Engineer: A lone methionine sits among mostly polar helix residues at this site on a bacterial DUF4440 domain-containing protein.

The target is: MELTQYTDEQLWEIGNALMDNLMQASTEIDHQSHVQDFTQRLSDIVQPEYFERVVKKYQQEKGLFTARTPVDIFRRESSVAFVWKQGFSLAKGEFVAEMVMMKVDGRWLVDHAAVF

The starting nanobody is: EVQLVESGGGVVQPGGSLRLSCAASGFAIGVFNMHWVRQAPGKGPEWVSSINLFHSSALYADSVKGRFTISRDNSKNTLYLQMNSLRPEDTALYYCARTRPGRNRDLRDARYIDYSSQGTLVTVSS

In silico complex, binder last:
């Protein structure tokens, strides 16, 4: 895979689309949609029971995801990492949202996603 | 109680500008996708613009693209529509709306609107 063919703007556009989907699906507690673009490795980790426990806990403690503000982008040899500031509807302050994507068989997949 | 109250309508000549505001109460606009819709006299509703709840990306109807700008200020709980280069065909009742949070494949789909404002009249005539 050759990341040099992409501008930062193009990578942000792709990363934001992936993150929008997985966060929206998390809000809906929709596991199938949440993991639709995950690598096999990440899908094996984020099983339905684990997903539901994580979502129910953060929604009870912090509410729903709100705005994400870009912080930075990090190019690796074969993957791209993103960091945002993340808001929640019931929590004060700023949280960290991070995601890693890589291109697998012509398709961009999520290999890591976390908010803390 | 959920409320959306818009302001900023009026009469303006072709080529002029107006800025519409939509103040929300009873909910945080940052949790919803927000929309502007207009209805010209004798016609059905026409979607104008939407803004994504996660970030500032926006969609526009082809008829207003390049002339109108949707924005929001989550700290003031207010949605805006800046309308420039106004034309007589922009004459309509303008109202703001929200859609429920969740997967939304088409922000233009009015079936998912659960609250809207009453509307403010914009008249563009010479």
């Amino acid at each position: 895979m050759e990341l040099t063919q992409y501008t930062d703007e193009q990578l942000w556009e792709i990363g934001n689309a992936l993150m929008d989907n997985l966060m929206q699906a998390s809000t809906e507690i929709d596991h199938q949609s949440h993991v639709q673009d995950f690598t096999q490795r990440l899908s094996d980790i984020v099983q339905p029971e684990y997903f539901e426990r994580v979502v129910k806990k953060y929604q009870q403690e912090k509410g729903l995801f709100t705005a994400r503000t870009p912080v930075d982008i990090f190019r690796r040899e074969s993957s791209v990492a993103f960091v945002w500031k993340q808001g929640f509807s019931l929590a004060k302050g700023e949280f960290v949202a991070e995601m890693v994507m890589m291109k697998v068989d012509g398709r961009w997949l999520v290999d890591h996603a976390a908010v803390f | 109680e959920v409320q959306l109250v818009e302001s900023g309508g009026g009469v303006v000549q072709p080529g002029g500008s107006l800025r519409l505001s939509c103040a929300a109460s009873g909910f945080a606009i940052g949790v919803f996708n927000m929309h502007w819709v207009r209805q010209a006299p004798g016609k059905g509703p026409e979607w104008v613009s939407s803004i994504n709840l996660f970030h500032s990306s926006a969609l526009y109807a082809d008829s207003v693209k390049g002339r109108f700008t949707i924005s929001r200020d989550n700290s003031k709980n207010t949605l805006y529509l800046q309308m420039n280069s106004l034309r007589p065909e922009d004459t309509a009742l303008y109202y703001c709306a929200r859609t429920r949070p969740g997967r939304n494949r088409d922000l233009r789909d009015a079936r998912y609107i659960d609250y809207s404002s009453q509307g403010t009249l914009v008249t563009v005539s010479s």

Analyst: The structures and binding effects are all model predictions, so experiments might show otherwise. Numbering is sequential along each chain, without an antibody scheme. Each mutant is compared with the reference, the best design so far.

Engineer: L53N changes the binder's CDR2, where the leucine's contacts are unknown because the start has no reliable pose. Should it go into affinity maturation?

Analyst: No; it is predicted to undermine binding. The mutant's pose is also uncertain, so contacts cannot explain why.

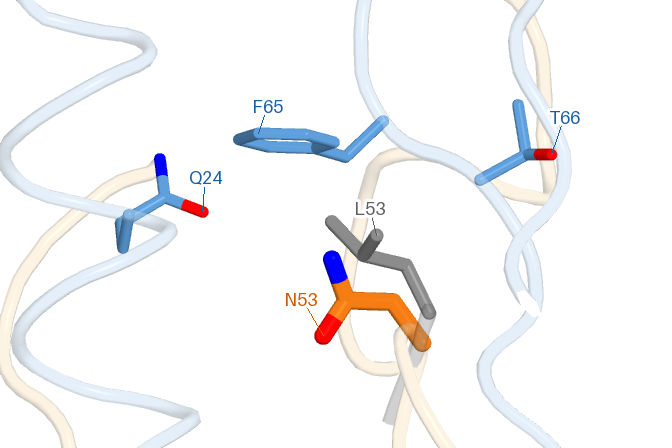
L53N is shown with target Q24, F65 and T66, the old side chain gray, the new one orange and target residues blue. Each close-up shows one of several predicted models, with close polar atoms joined by dashes; only those that persist from model to model count as bonds in the text.

Engineer: G102Q replaces a CDR3 glycine whose contacts are likewise unknown. Improvement or regression?

Analyst: A predicted improvement, and the new reference. Q102 makes no lasting target contact; replacing a flexible glycine may steady the loop.

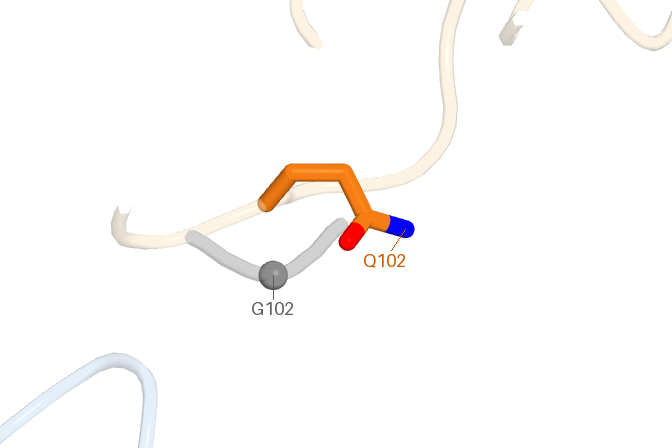
G102Q is shown with the old binder laid onto the new pose and no target residue close enough to draw.

Engineer: In CDR3, R103 lies against target N21, Q24, A25 and S33, hydrogen-bonds to S33, and forms salt bridges with E28 and D30. R103Q would impair recognition. True?

Analyst: True, predicted recognition suffers badly. No dependable pose remains, plausibly because glutamine lacks arginine's reach and charge.

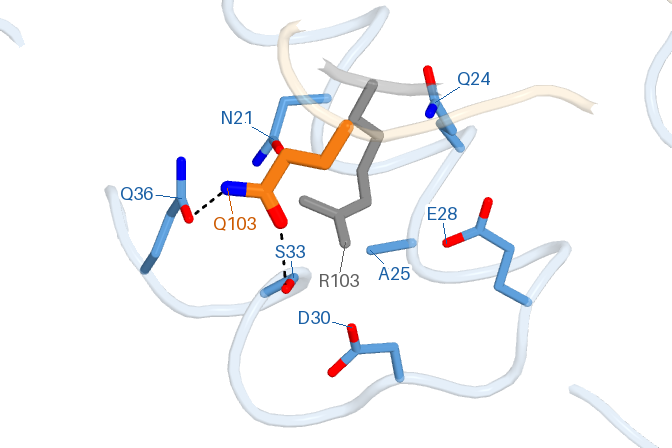
R103Q is shown with target N21, Q24, E28, D30 and S33.

Engineer: S57T alters a CDR2 serine with no consistent target contact. Is it worth carrying forward?

Analyst: Yes; predicted binding rises sharply, making this the reference. T57 only grazes target D20, but D20 trades its hydrogen bond with binder H55 for one with N52. Binder L53 and H55 also settle against target T66 and A67, respectively. The branched threonine may help organize the loop.

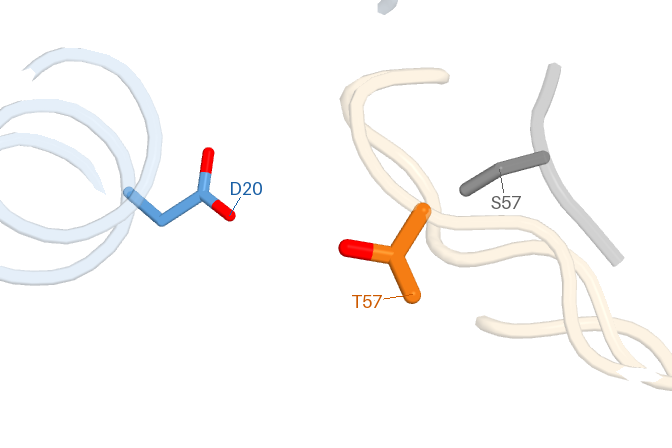
S57T is shown with target D20.

Engineer: V31H replaces a CDR1 valine resting on target L64. Is that a gain or a loss?

Analyst: A large predicted loss, with no trustworthy pose. A polar ring probably suits the leucine less than an aliphatic side chain does.

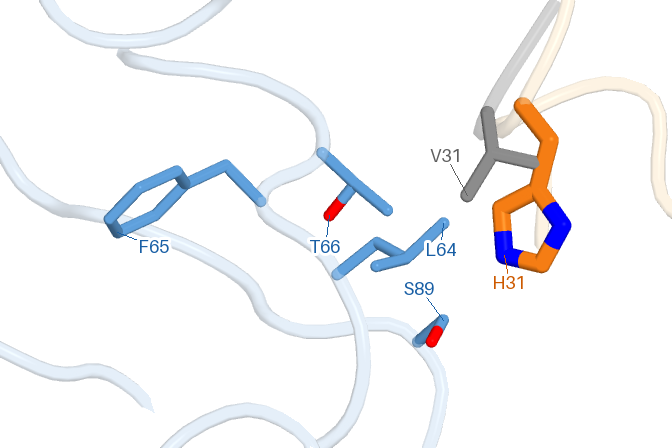
V31H is shown with target L64, F65, T66 and S89.

Engineer: Binder R103 now hydrogen-bonds to target N21, S33 and Q36 and lies against Q24, A25 and S33. Is it true that R103W would impair recognition?

Analyst: Yes, severely, in the prediction. W103 finds no stable contact, and binder F54 loses its contact with target Q24. Bulk apparently cannot substitute for arginine's polar network.

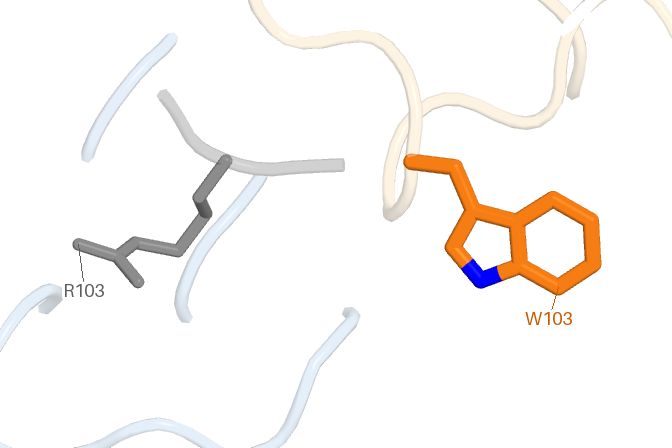
R103W is shown with the old binder laid onto the new pose and no target residue close enough to draw.

Engineer: In CDR2, F54 nestles against target D20, M23, Q24 and R68, with a backbone-to-backbone hydrogen bond to R68. Should F54L go forward?

Analyst: No; modelled binding falls steeply, and the pose becomes uncertain. Leucine may fill this space between helix and strand less well than a flat ring.

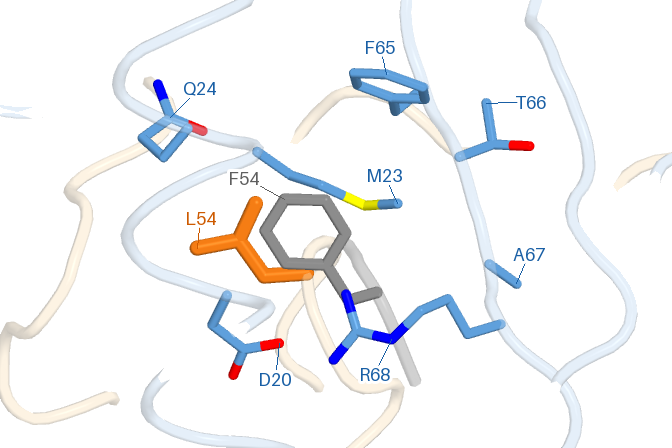
F54L, laid onto the earlier design's pose, is shown with target D20, M23, Q24 and R68.

Engineer: P101Q and Q102H come together in CDR3. P101 rests on target Q24 and hydrogen-bonds to it through its backbone, while Q102 brushes Q24 and E28. Improvement or regression?

Analyst: A large predicted regression. Q101 only skims Q24, and H102 has no persistent contact. Losing proline's rigidity may matter, but neither replacement can be blamed alone.

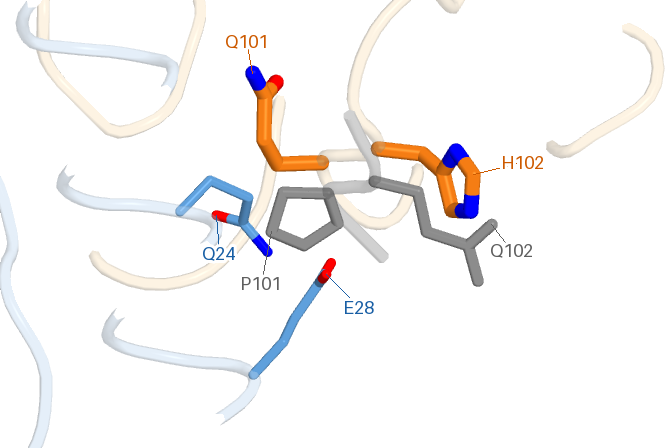
P101Q and Q102H are shown with target Q24 and E28.

Engineer: I29F and V31I both change CDR1, where I29 has no regular target partner and V31 meets target L64. The pair would impair recognition. True?

Analyst: Not true; predicted recognition improves, and both enter the reference. I31 still meets L64, and F29 has no regular partner either. Binder R103 gains a backbone hydrogen bond to target E28, while L53 loses its packing against target T66, and F54 and P101 lose theirs against Q24. These mixed shifts do not clearly explain the gain.

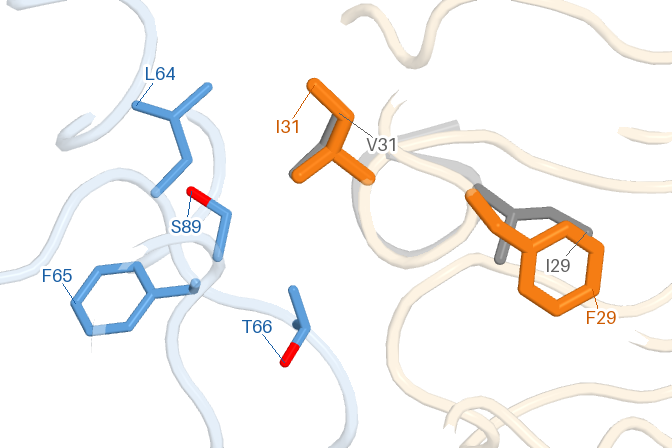
I29F and V31I are shown with target L64, F65, T66 and S89.

Engineer: In CDR2, S56 sits against target N16 and hydrogen-bonds to D20. Does S56R belong in the maturation round?

Analyst: No; it is expected to weaken binding greatly, and no convincing pose emerges. Although its charge complements D20, arginine is probably too large here.

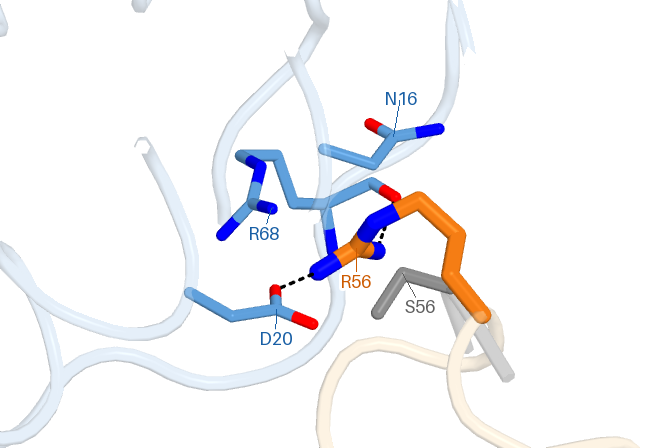
S56R is shown with target N16, D20 and R68.

Engineer: I31V restores the binder's valine where isoleucine touches target L64. Better or worse?

Analyst: Neither; predicted binding is on par, and the reference keeps I31. Valine reaches L64 too. This suggests that I29F supplies the pair's gain, perhaps by shaping CDR1.

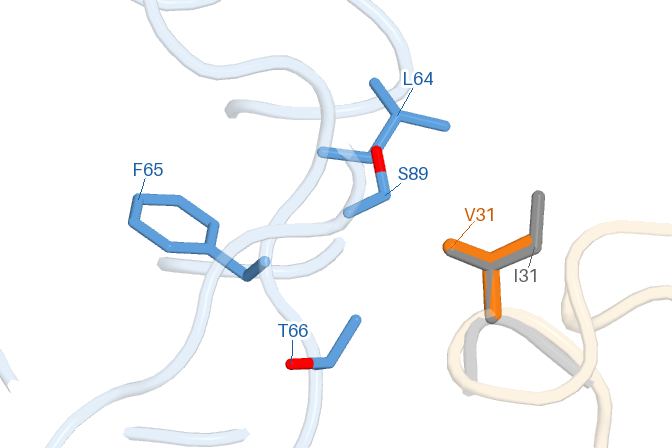
I31V is shown with target L64, F65, T66 and S89.

Engineer: Binder L53 only brushes target Q24, F65, T66 and A67. Would L53G impair recognition?

Analyst: Yes, predicted recognition drops heavily, leaving no settled pose. Such light contacts hardly explain that; glycine may loosen CDR2.

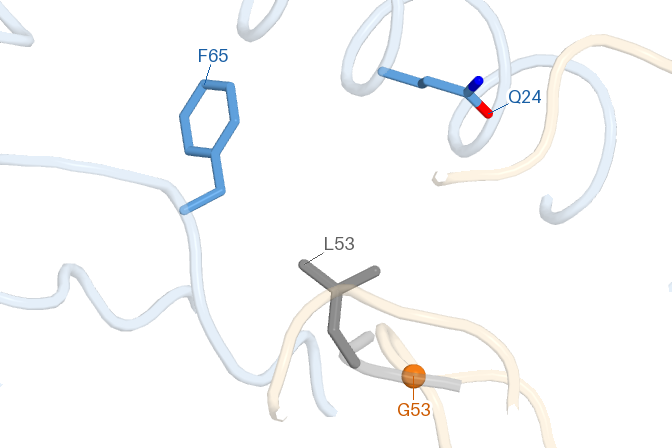
L53G is shown with target Q24 and F65.

Engineer: Binder F54 retains its contacts with target D20, M23 and R68, including the backbone bond. Should F54W advance?

Analyst: No; computed binding is far poorer, and the binder cannot be placed reliably. The double ring may be too big for the space.

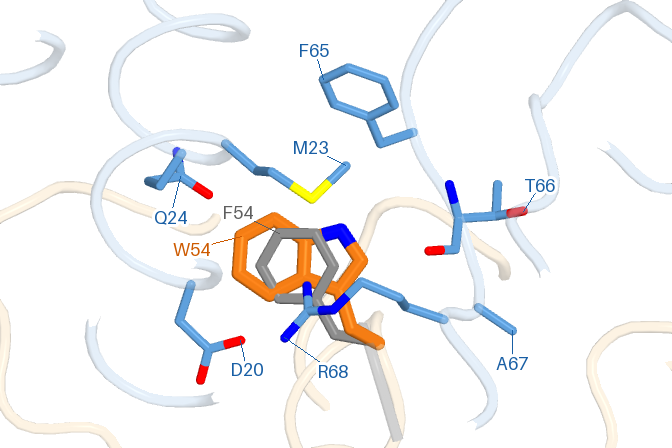
F54W is shown with target D20, M23, Q24 and R68.

Engineer: S56I replaces the binder serine that touches target N16 and bonds to D20. Improvement or regression?

Analyst: A large predicted regression, without a credible pose. Isoleucine removes the hydroxyl and adds bulk, as arginine does, so either change could be responsible.

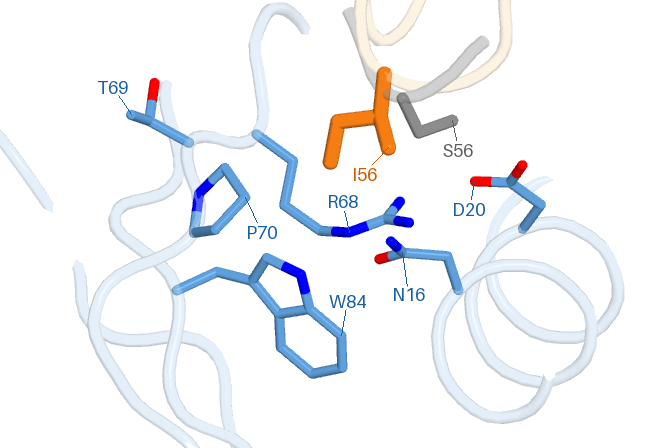
S56I is shown with target N16, D20, R68 and W84.

Engineer: F54Y adds a hydroxyl to the binder ring lying against target D20, M23 and R68. It would impair recognition. True?

Analyst: Not true; predicted recognition holds steady, and F54 stays. Y54 keeps the D20 and M23 contacts and the R68 backbone bond, and hydrogen-bonds to target Q24's side chain and backbone. Those additions may be offset by lost packing against R68 or the cost of stripping water from the hydroxyl.

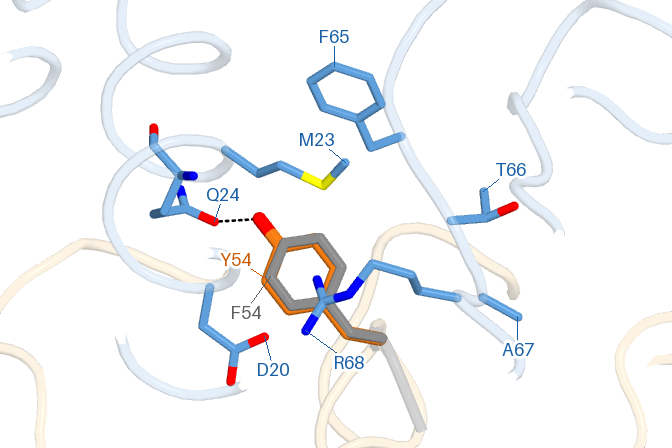
F54Y is shown with target D20, M23, Q24 and R68.

Engineer: H55M replaces a CDR2 histidine leaning on target A67. Should it go into maturation?

Analyst: Yes; it is predicted to boost binding and joins the reference. M55 leans on the same alanine, whose methyl group may prefer a flexible, nonpolar partner.

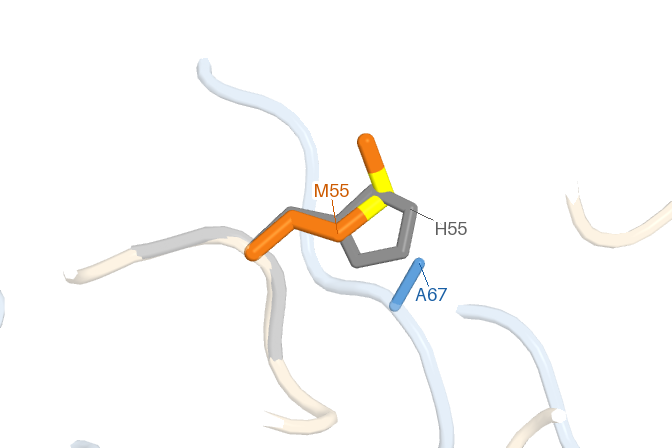
H55M is shown with target A67.

Engineer: Which design ranks highest overall?

Analyst: The one carrying I29F, V31I, H55M, S57T and G102Q. Its interface is modelled with confidence, and its predicted binding far exceeds the start's.

Its sequence is: EVQLVESGGGVVQPGGSLRLSCAASGFAFGIFNMHWVRQAPGKGPEWVSSINLFMSTALYADSVKGRFTISRDNSKNTLYLQMNSLRPEDTALYYCARTRPQRNRDLRDARYIDYSSQGTLVTVSS

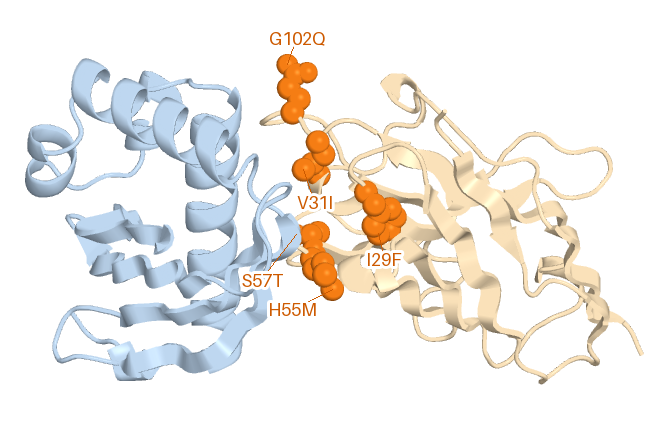
The final complex is shown with the target pale blue, the binder pale orange and side chains that differ from the start as orange spheres.

Engineer: What does this target want from a binder?

Analyst: The predictions favor arginine at binder position 103, hydrogen-bonding to target N21, S33 and Q36; phenylalanine or tyrosine at 54, against target D20 and M23; and a small serine at 56, bonding to D20. Nonpolar contacts complete the interface, with valine or isoleucine at 31 on target L64 and methionine at 55 on target A67.

They also favor binder F29, L53, T57 and Q102, possibly for loop shape, since these make little direct contact. They disfavor glutamine or tryptophan at 103, leucine or tryptophan at 54, bulky residues at 56, histidine at 31, asparagine or glycine at 53, and P101Q combined with Q102H.